# A minibinder against the coiled-coil protein SlyX from Actinomycetes

Target sequence: MRRTLTGWPYHPRCERIAGIAPTNFAELEARVRGLESRVQRTEEDAAAIITTVSETREDVRWLKRAVQVLLEDRGRAVPPEDDE

Starting binder sequence: SSKRIKKLIIKAKLKDIKENLEELIEIAKDIAEESGDEELEEIVEDLEDAKDELDDIEEELDEDEDDDDESIKKKIKSLKYLIKYVKRKVKIIL

The predicted pose of the binder on its target:
Amino acid sequence: MRRTLTGWPYHPRCERIAGIAPTNFAELEARVRGLESRVQRTEEDAAAIITTVSETREDVRWLKRAVQVLLEDRGRAVPPEDDE
Amino acid sequence: SSKRIKKLIIKAKLKDIKENLEELIEIAKDIAEESGDEELEEIVEDLEDAKDELDDIEEELDEDEDDDDESIKKKIKSLKYLIKYVKRKVKIIL
């Protein structure tokens, strides 16, 4: 039966509920905490990037409107002598 | 995963920026060529530099590496500052 090889907690003599030893649980917990920290930092970095990209998108849209105004002004810049 | 979804959101927003930037460059080029306005020619050059930076960012995002978040973040910040610089120059012309 494979439980004797892995130290599963089903056995009466498998008092190693801690048999997933405290050190093994601590190591697993540390790995999980490390993964959680990396996920949190990645999410914070992604949010900052999305904010920056959104601001840049609005600035480019503003530039597009501004250049369209410049184009319209060129069409309106007619020399005034034609009123005769 | 959440990370993959956010990366897709970033890519979609960058594609939108790129499309608007290309349209902006074409219009600004036409005006600069007809007017001979040197300041507008400089603005076109700055906008083309911004487009090149955006292309670099898109290329880096397409790579299957998670380790380059700092590089991408730095380049996106550089793009932001270049666009704000151009925005300031255009405000003076208007």

All structures and outcomes here were computed, and none rests on a binding measurement.

## The middle of the target helix

The first mutant, Lys80 to Ile in binder helix 3, was predicted to bind worse than the starting design. Lysine had rested against target Thr52 and formed a salt bridge with target Glu55, a pairing isoleucine cannot make. The mutant could not be placed reliably on the target, so its contacts were unknown, and the start remained the current lead.

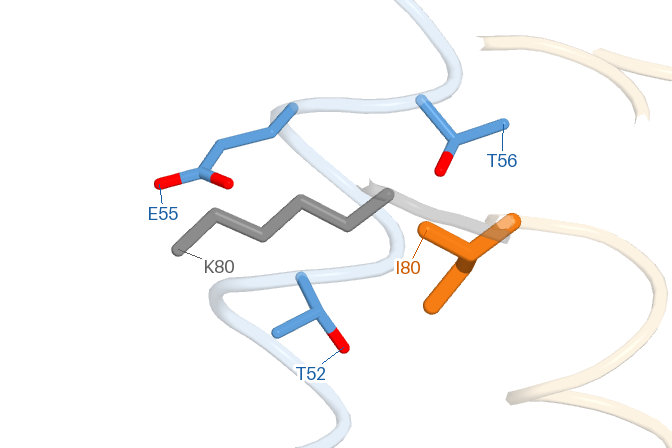
Binder Lys80 to Ile near target Thr52, Glu55 and Thr56, with the old side chain gray, the new one orange and target residues blue. Only one of the repeated predictions is pictured each time, with dashes for its possible hydrogen bonds; the description keeps to bonds found in a majority of the models.

Ile17 to Thr, in binder helix 1, was predicted to bind better and became the current lead. Isoleucine had touched target Thr56 and Arg57; threonine kept Arg57 and exchanged Thr56 for Val60. A smaller, more polar side chain may have suited this partly polar spot, though the contacts did not settle the reason.

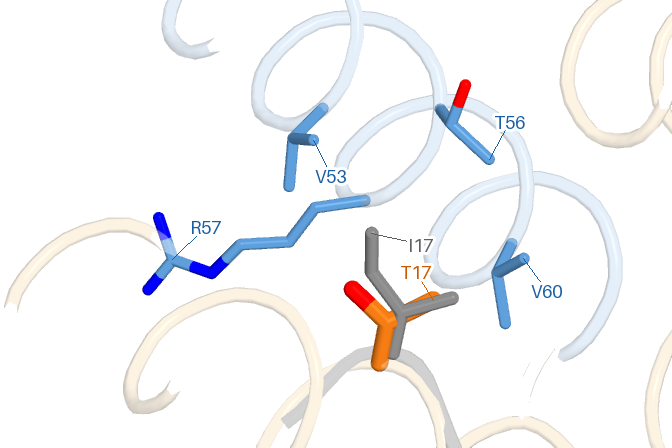
Binder Ile17 to Thr beside target Val53, Thr56, Arg57 and Val60.

Worse binding was predicted for Ile83 to Leu in helix 3, which was dropped. Leucine still met target Thr56 and Val60 but no longer Asp59, and binder Leu94 lost touch with target Trp62. Since the two side chains are isomers, the position probably depended on shape as well as hydrophobicity.

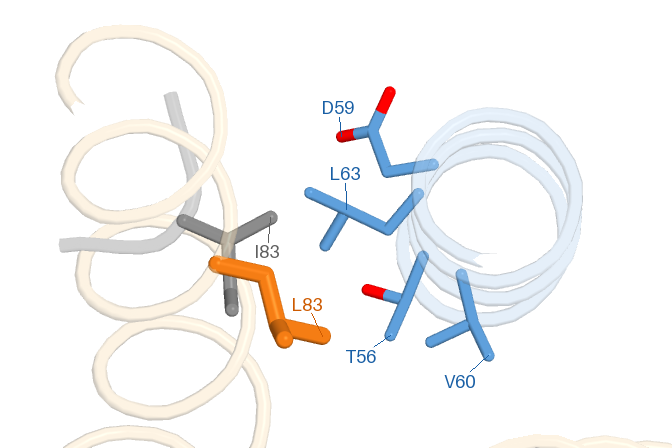
Binder Ile83 to Leu among target Thr56, Asp59, Val60 and Leu63.

Lys80 to Gln with Lys91 to Tyr was predicted to bind about as well as the current lead, and neither was kept. Glutamine stayed against target Thr52 and replaced the salt bridge to target Glu55 with a hydrogen bond, while tyrosine lay on target Trp62 as lysine had. Together with the isoleucine result, this suggested that position 80 needed a polar partner for Glu55, though not necessarily a charged one.

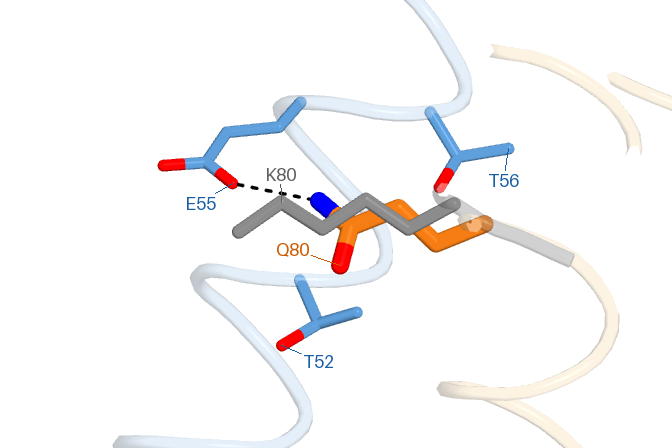
Binder Lys80 to Gln with target Thr52, Glu55 and Thr56.

The mutant combining Lys13 to Leu and Ile76 to Ala was predicted to bind better, and both substitutions were carried forward. Leucine kept the contact with target Val53 and gave up a hydrogen bond to target Ser54, but removed a positive charge from beside target Arg57. Alanine retained target Thr52 and let go of Val53, while binder Ile72 gained contact with target Ile49. Relief of repulsion or a closer fit of helix 3 could have been responsible; neither substitution was tested alone.

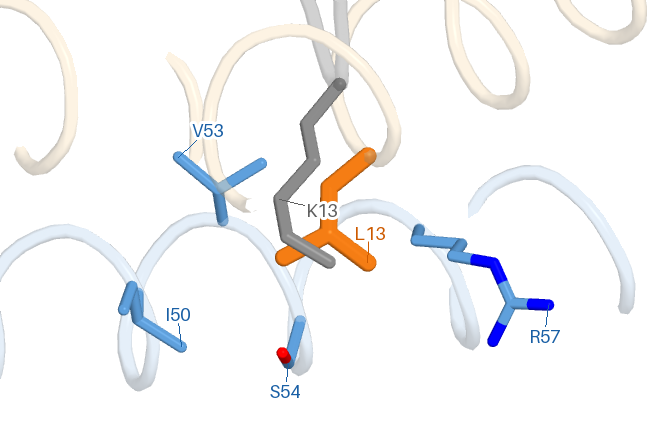
Binder Lys13 to Leu near target Ile50, Val53, Ser54 and Arg57.

## Along helix 1 and around target Trp62

Ile27 to Glu with Lys87 to Gln left predicted binding about the same, so the current lead stood. Position 27 exchanged nonpolar contact with target Val67 and Leu71 for a hydrogen bond to target Gln68. Position 87 lost salt bridges to target Asp59 and Glu81 but remained against Trp62. A new salt bridge between binder Lys6 and target Glu43 may have offset some of these losses.

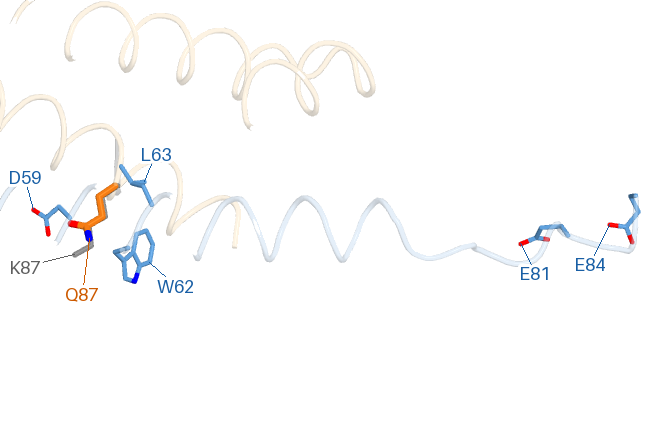
Binder Lys87 to Gln with target Asp59, Trp62, Leu63, Glu81 and Glu84.

Predicted binding was also essentially unchanged by Leu14 to Asn with Glu34 to Asn, and the pair was set aside. Leu14 had sat against target Val53, which asparagine only grazed, and position 34 lost its faint contact with target Arg74. Neither contact appeared essential.

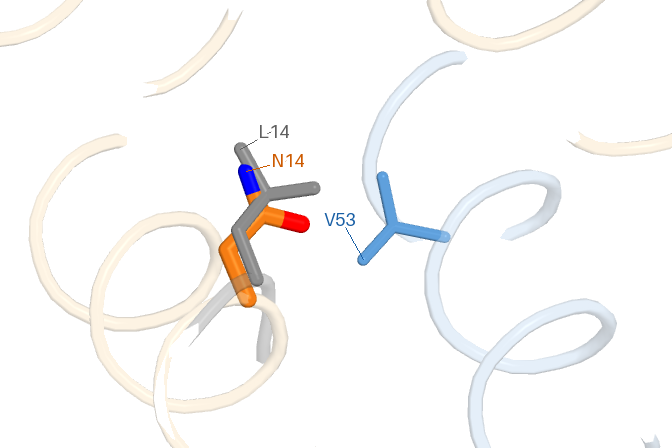
Binder Leu14 to Asn next to target Val53.

Asp30 to Glu made no real difference to predicted binding and was not adopted. Aspartate had no consistent target partner, and the longer glutamate only brushed target Leu71, a nonpolar residue with little to offer a carboxylate.

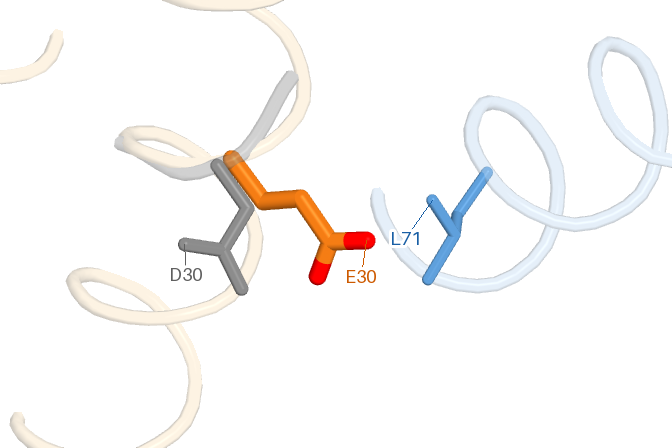
Binder Asp30 to Glu near target Leu71.

## The two ends of the interface

With Lys3 to Ile and Asp69 to Phe, the binder was predicted to bind better, and this mutant became the current lead. In helix 1, isoleucine kept the contact with target Thr42 and added Glu43. In helix 3, aspartate had sat close to the like charge of target Asp45, whereas phenylalanine covered target Thr42, Ala46 and Ile49. Binder Lys6 also paired with target Glu43, and binder Leu13 reached target Ile50. Trading repulsion for nonpolar packing was a plausible explanation, although the credit belonged to the pair.

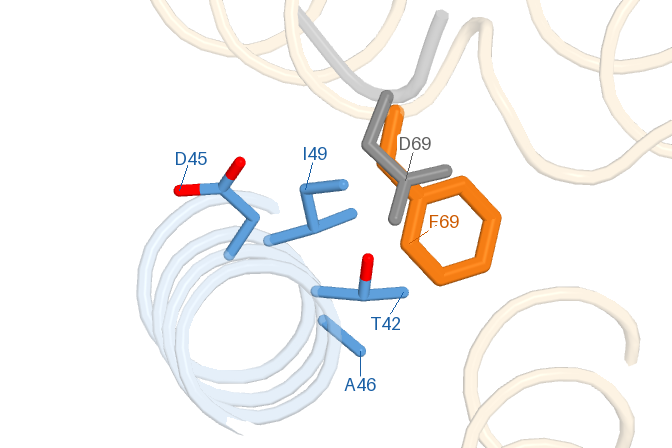
Binder Asp69 to Phe with target Thr42, Asp45, Ala46 and Ile49.

Asp30 to Glu, tried on this new lead, was again predicted to bind about the same and was left out. This time neither side chain made lasting contact with the target, consistent with a position outside the interface.

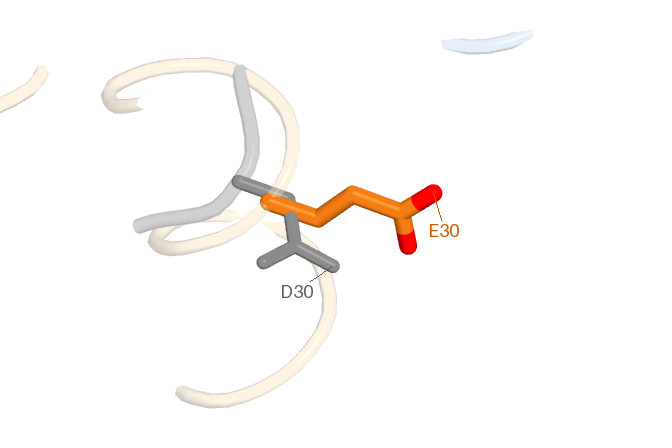
Binder Asp30 to Glu, with no target residue near enough to be drawn.

Ile93 to Leu, at the end of helix 3, was neutral for predicted binding and was not retained. Both side chains leaned on target Leu70. Unlike position 83, this peripheral site accepted either shape, perhaps because it was less confined.

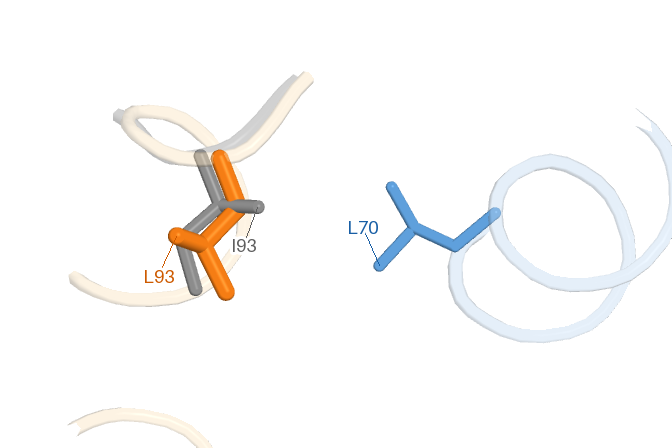
Binder Ile93 to Leu against target Leu70.

## Helix 1 and the patch around target Asp45

The mutant carrying Lys6 to Gly and Leu24 to Tyr was predicted to bind worse and was discarded. Glycine, which also tends to destabilize helices, gave up the salt bridge to target Glu43 and the packing against target Ala46, Ala47 and most of Ile50. Leu24 had touched target Leu63, Lys64 and Val67, while tyrosine met Val60 and Lys64. Binder Asp16, Thr17 and Asn20 lost interactions with target Arg61, Arg57 and Lys64, respectively, suggesting that helix 1 had shifted. Either substitution could have contributed.

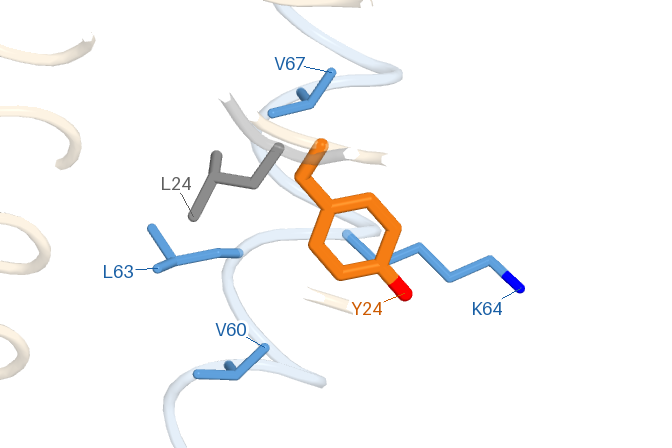
Binder Leu24 to Tyr among target Val60, Leu63, Lys64 and Val67.

Ile31 to Val with Lys73 to Leu was predicted to bind much like the current lead, which stayed in place. The shorter valine kept target Leu71 and Arg74 but no longer reached Leu70. Leucine at 73 lost the salt bridge to target Asp45, though it still touched Asp45 and Ile49 and added Ala48.

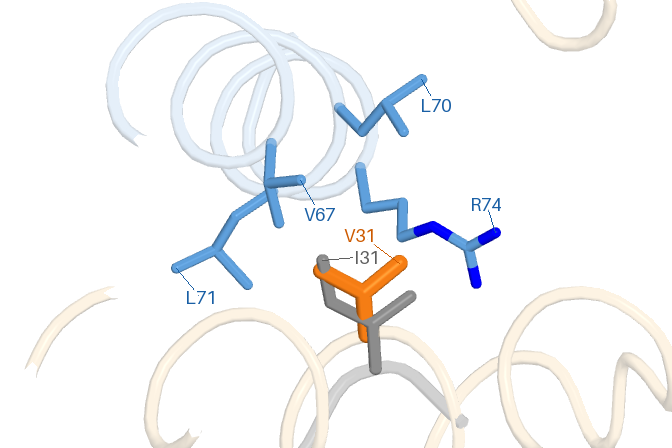
Binder Ile31 to Val near target Val67, Leu70, Leu71 and Arg74.

Pairing Lys73 to Leu with Lys74 to Arg brought no appreciable change in predicted binding, and neither went forward. Leucine made the same contacts as in the previous mutant, and position 74 did not engage the target with either basic side chain.

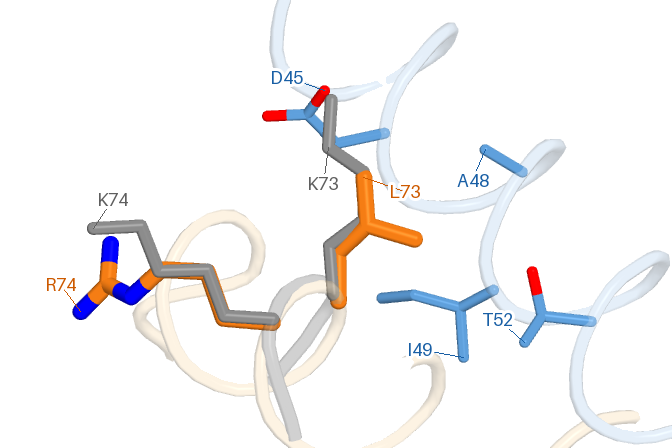
Binder Lys73 to Leu and Lys74 to Arg with target Asp45, Ala48, Ile49 and Thr52.

Leu13 to Ala with Leu24 to Tyr was predicted to bind worse and was rejected. Alanine lost target Ile50 and only skimmed Val53 and Arg57. Tyrosine kept target Leu63 and Lys64 but again traded Val67 for Val60, and binder Thr17 and Asn20 again came away from target Arg57 and Lys64. The repeated pattern suggested that the bulky ring displaced helix 1, although tyrosine was never tested alone.

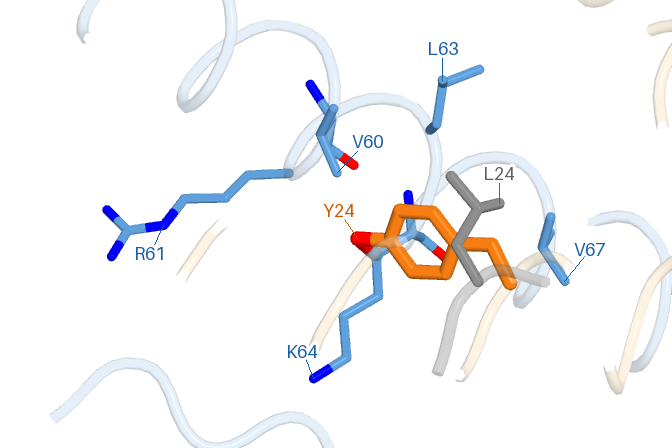
Binder Leu24 to Tyr with target Val60, Arg61, Leu63, Lys64 and Val67.

On its own, Lys73 to Leu was predicted to bind about equally well, and lysine was retained. Leucine once more lay against target Asp45, Ala48 and Ile49, so the added nonpolar contact apparently made up for the missing salt bridge.

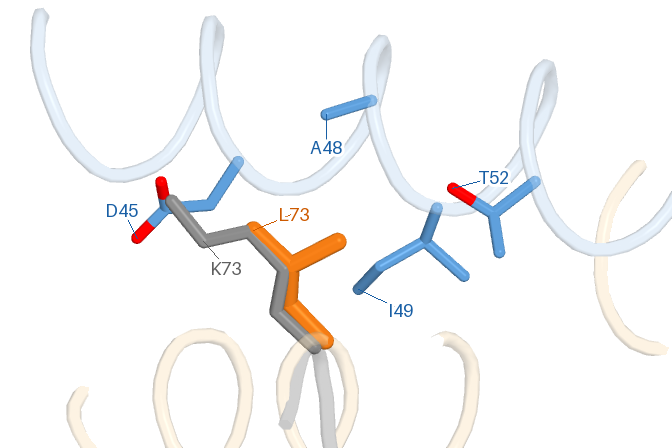
Binder Lys73 to Leu beside target Asp45, Ala48, Ile49 and Thr52.

## The whole interface

The best design combined Lys3 to Ile, Lys13 to Leu, Ile17 to Thr, Asp69 to Phe and Ile76 to Ala. It was predicted to bind far better than the start, with a confidently modelled interface.

Final binder sequence: SSIRIKKLIIKALLKDTKENLEELIEIAKDIAEESGDEELEEIVEDLEDAKDELDDIEEELDEDEDDDFESIKKKAKSLKYLIKYVKRKVKIIL

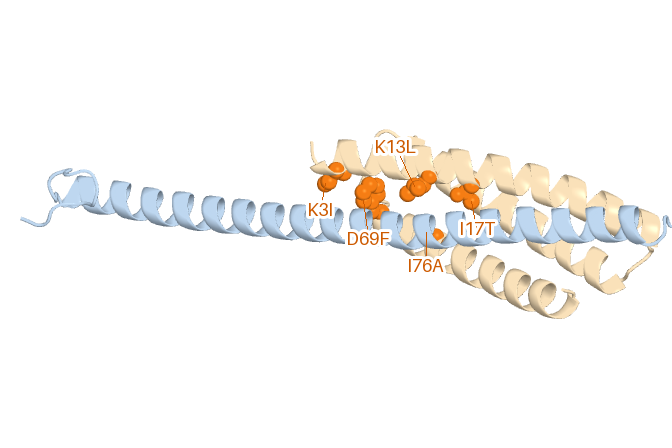
The final complex, with the target pale blue, the binder pale orange and side chains that differ from the start as orange spheres.

The predictions favored two binder helices covering the target's largely nonpolar stripe from Thr42 to Leu71. At one end, binder Ile3, Leu13 and Phe69 supplied hydrophobic contact with target Thr42, Ala46, Ile49, Ile50 and Val53. The middle favored smaller side chains at binder positions 17 and 76 (threonine, and alanine alongside Leu13), with isoleucine at 83. Farther along, binder Leu24 fitted against target Leu63 and Val67.

Along the edges, the favored design matched charges: binder Lys6 with target Glu43, binder Asp16 with target Arg57 and Arg61, and binder Lys80 with target Glu55, where glutamine also appeared acceptable. Binder positions 30, 73 and 93 tolerated the substitutions tried. The predictions argued against isoleucine at 80 and leucine at 83. Less directly, because the evidence came from paired substitutions, they argued against tyrosine at 24, very small residues at 6 or 13, and like charges facing target Asp45 or Arg57.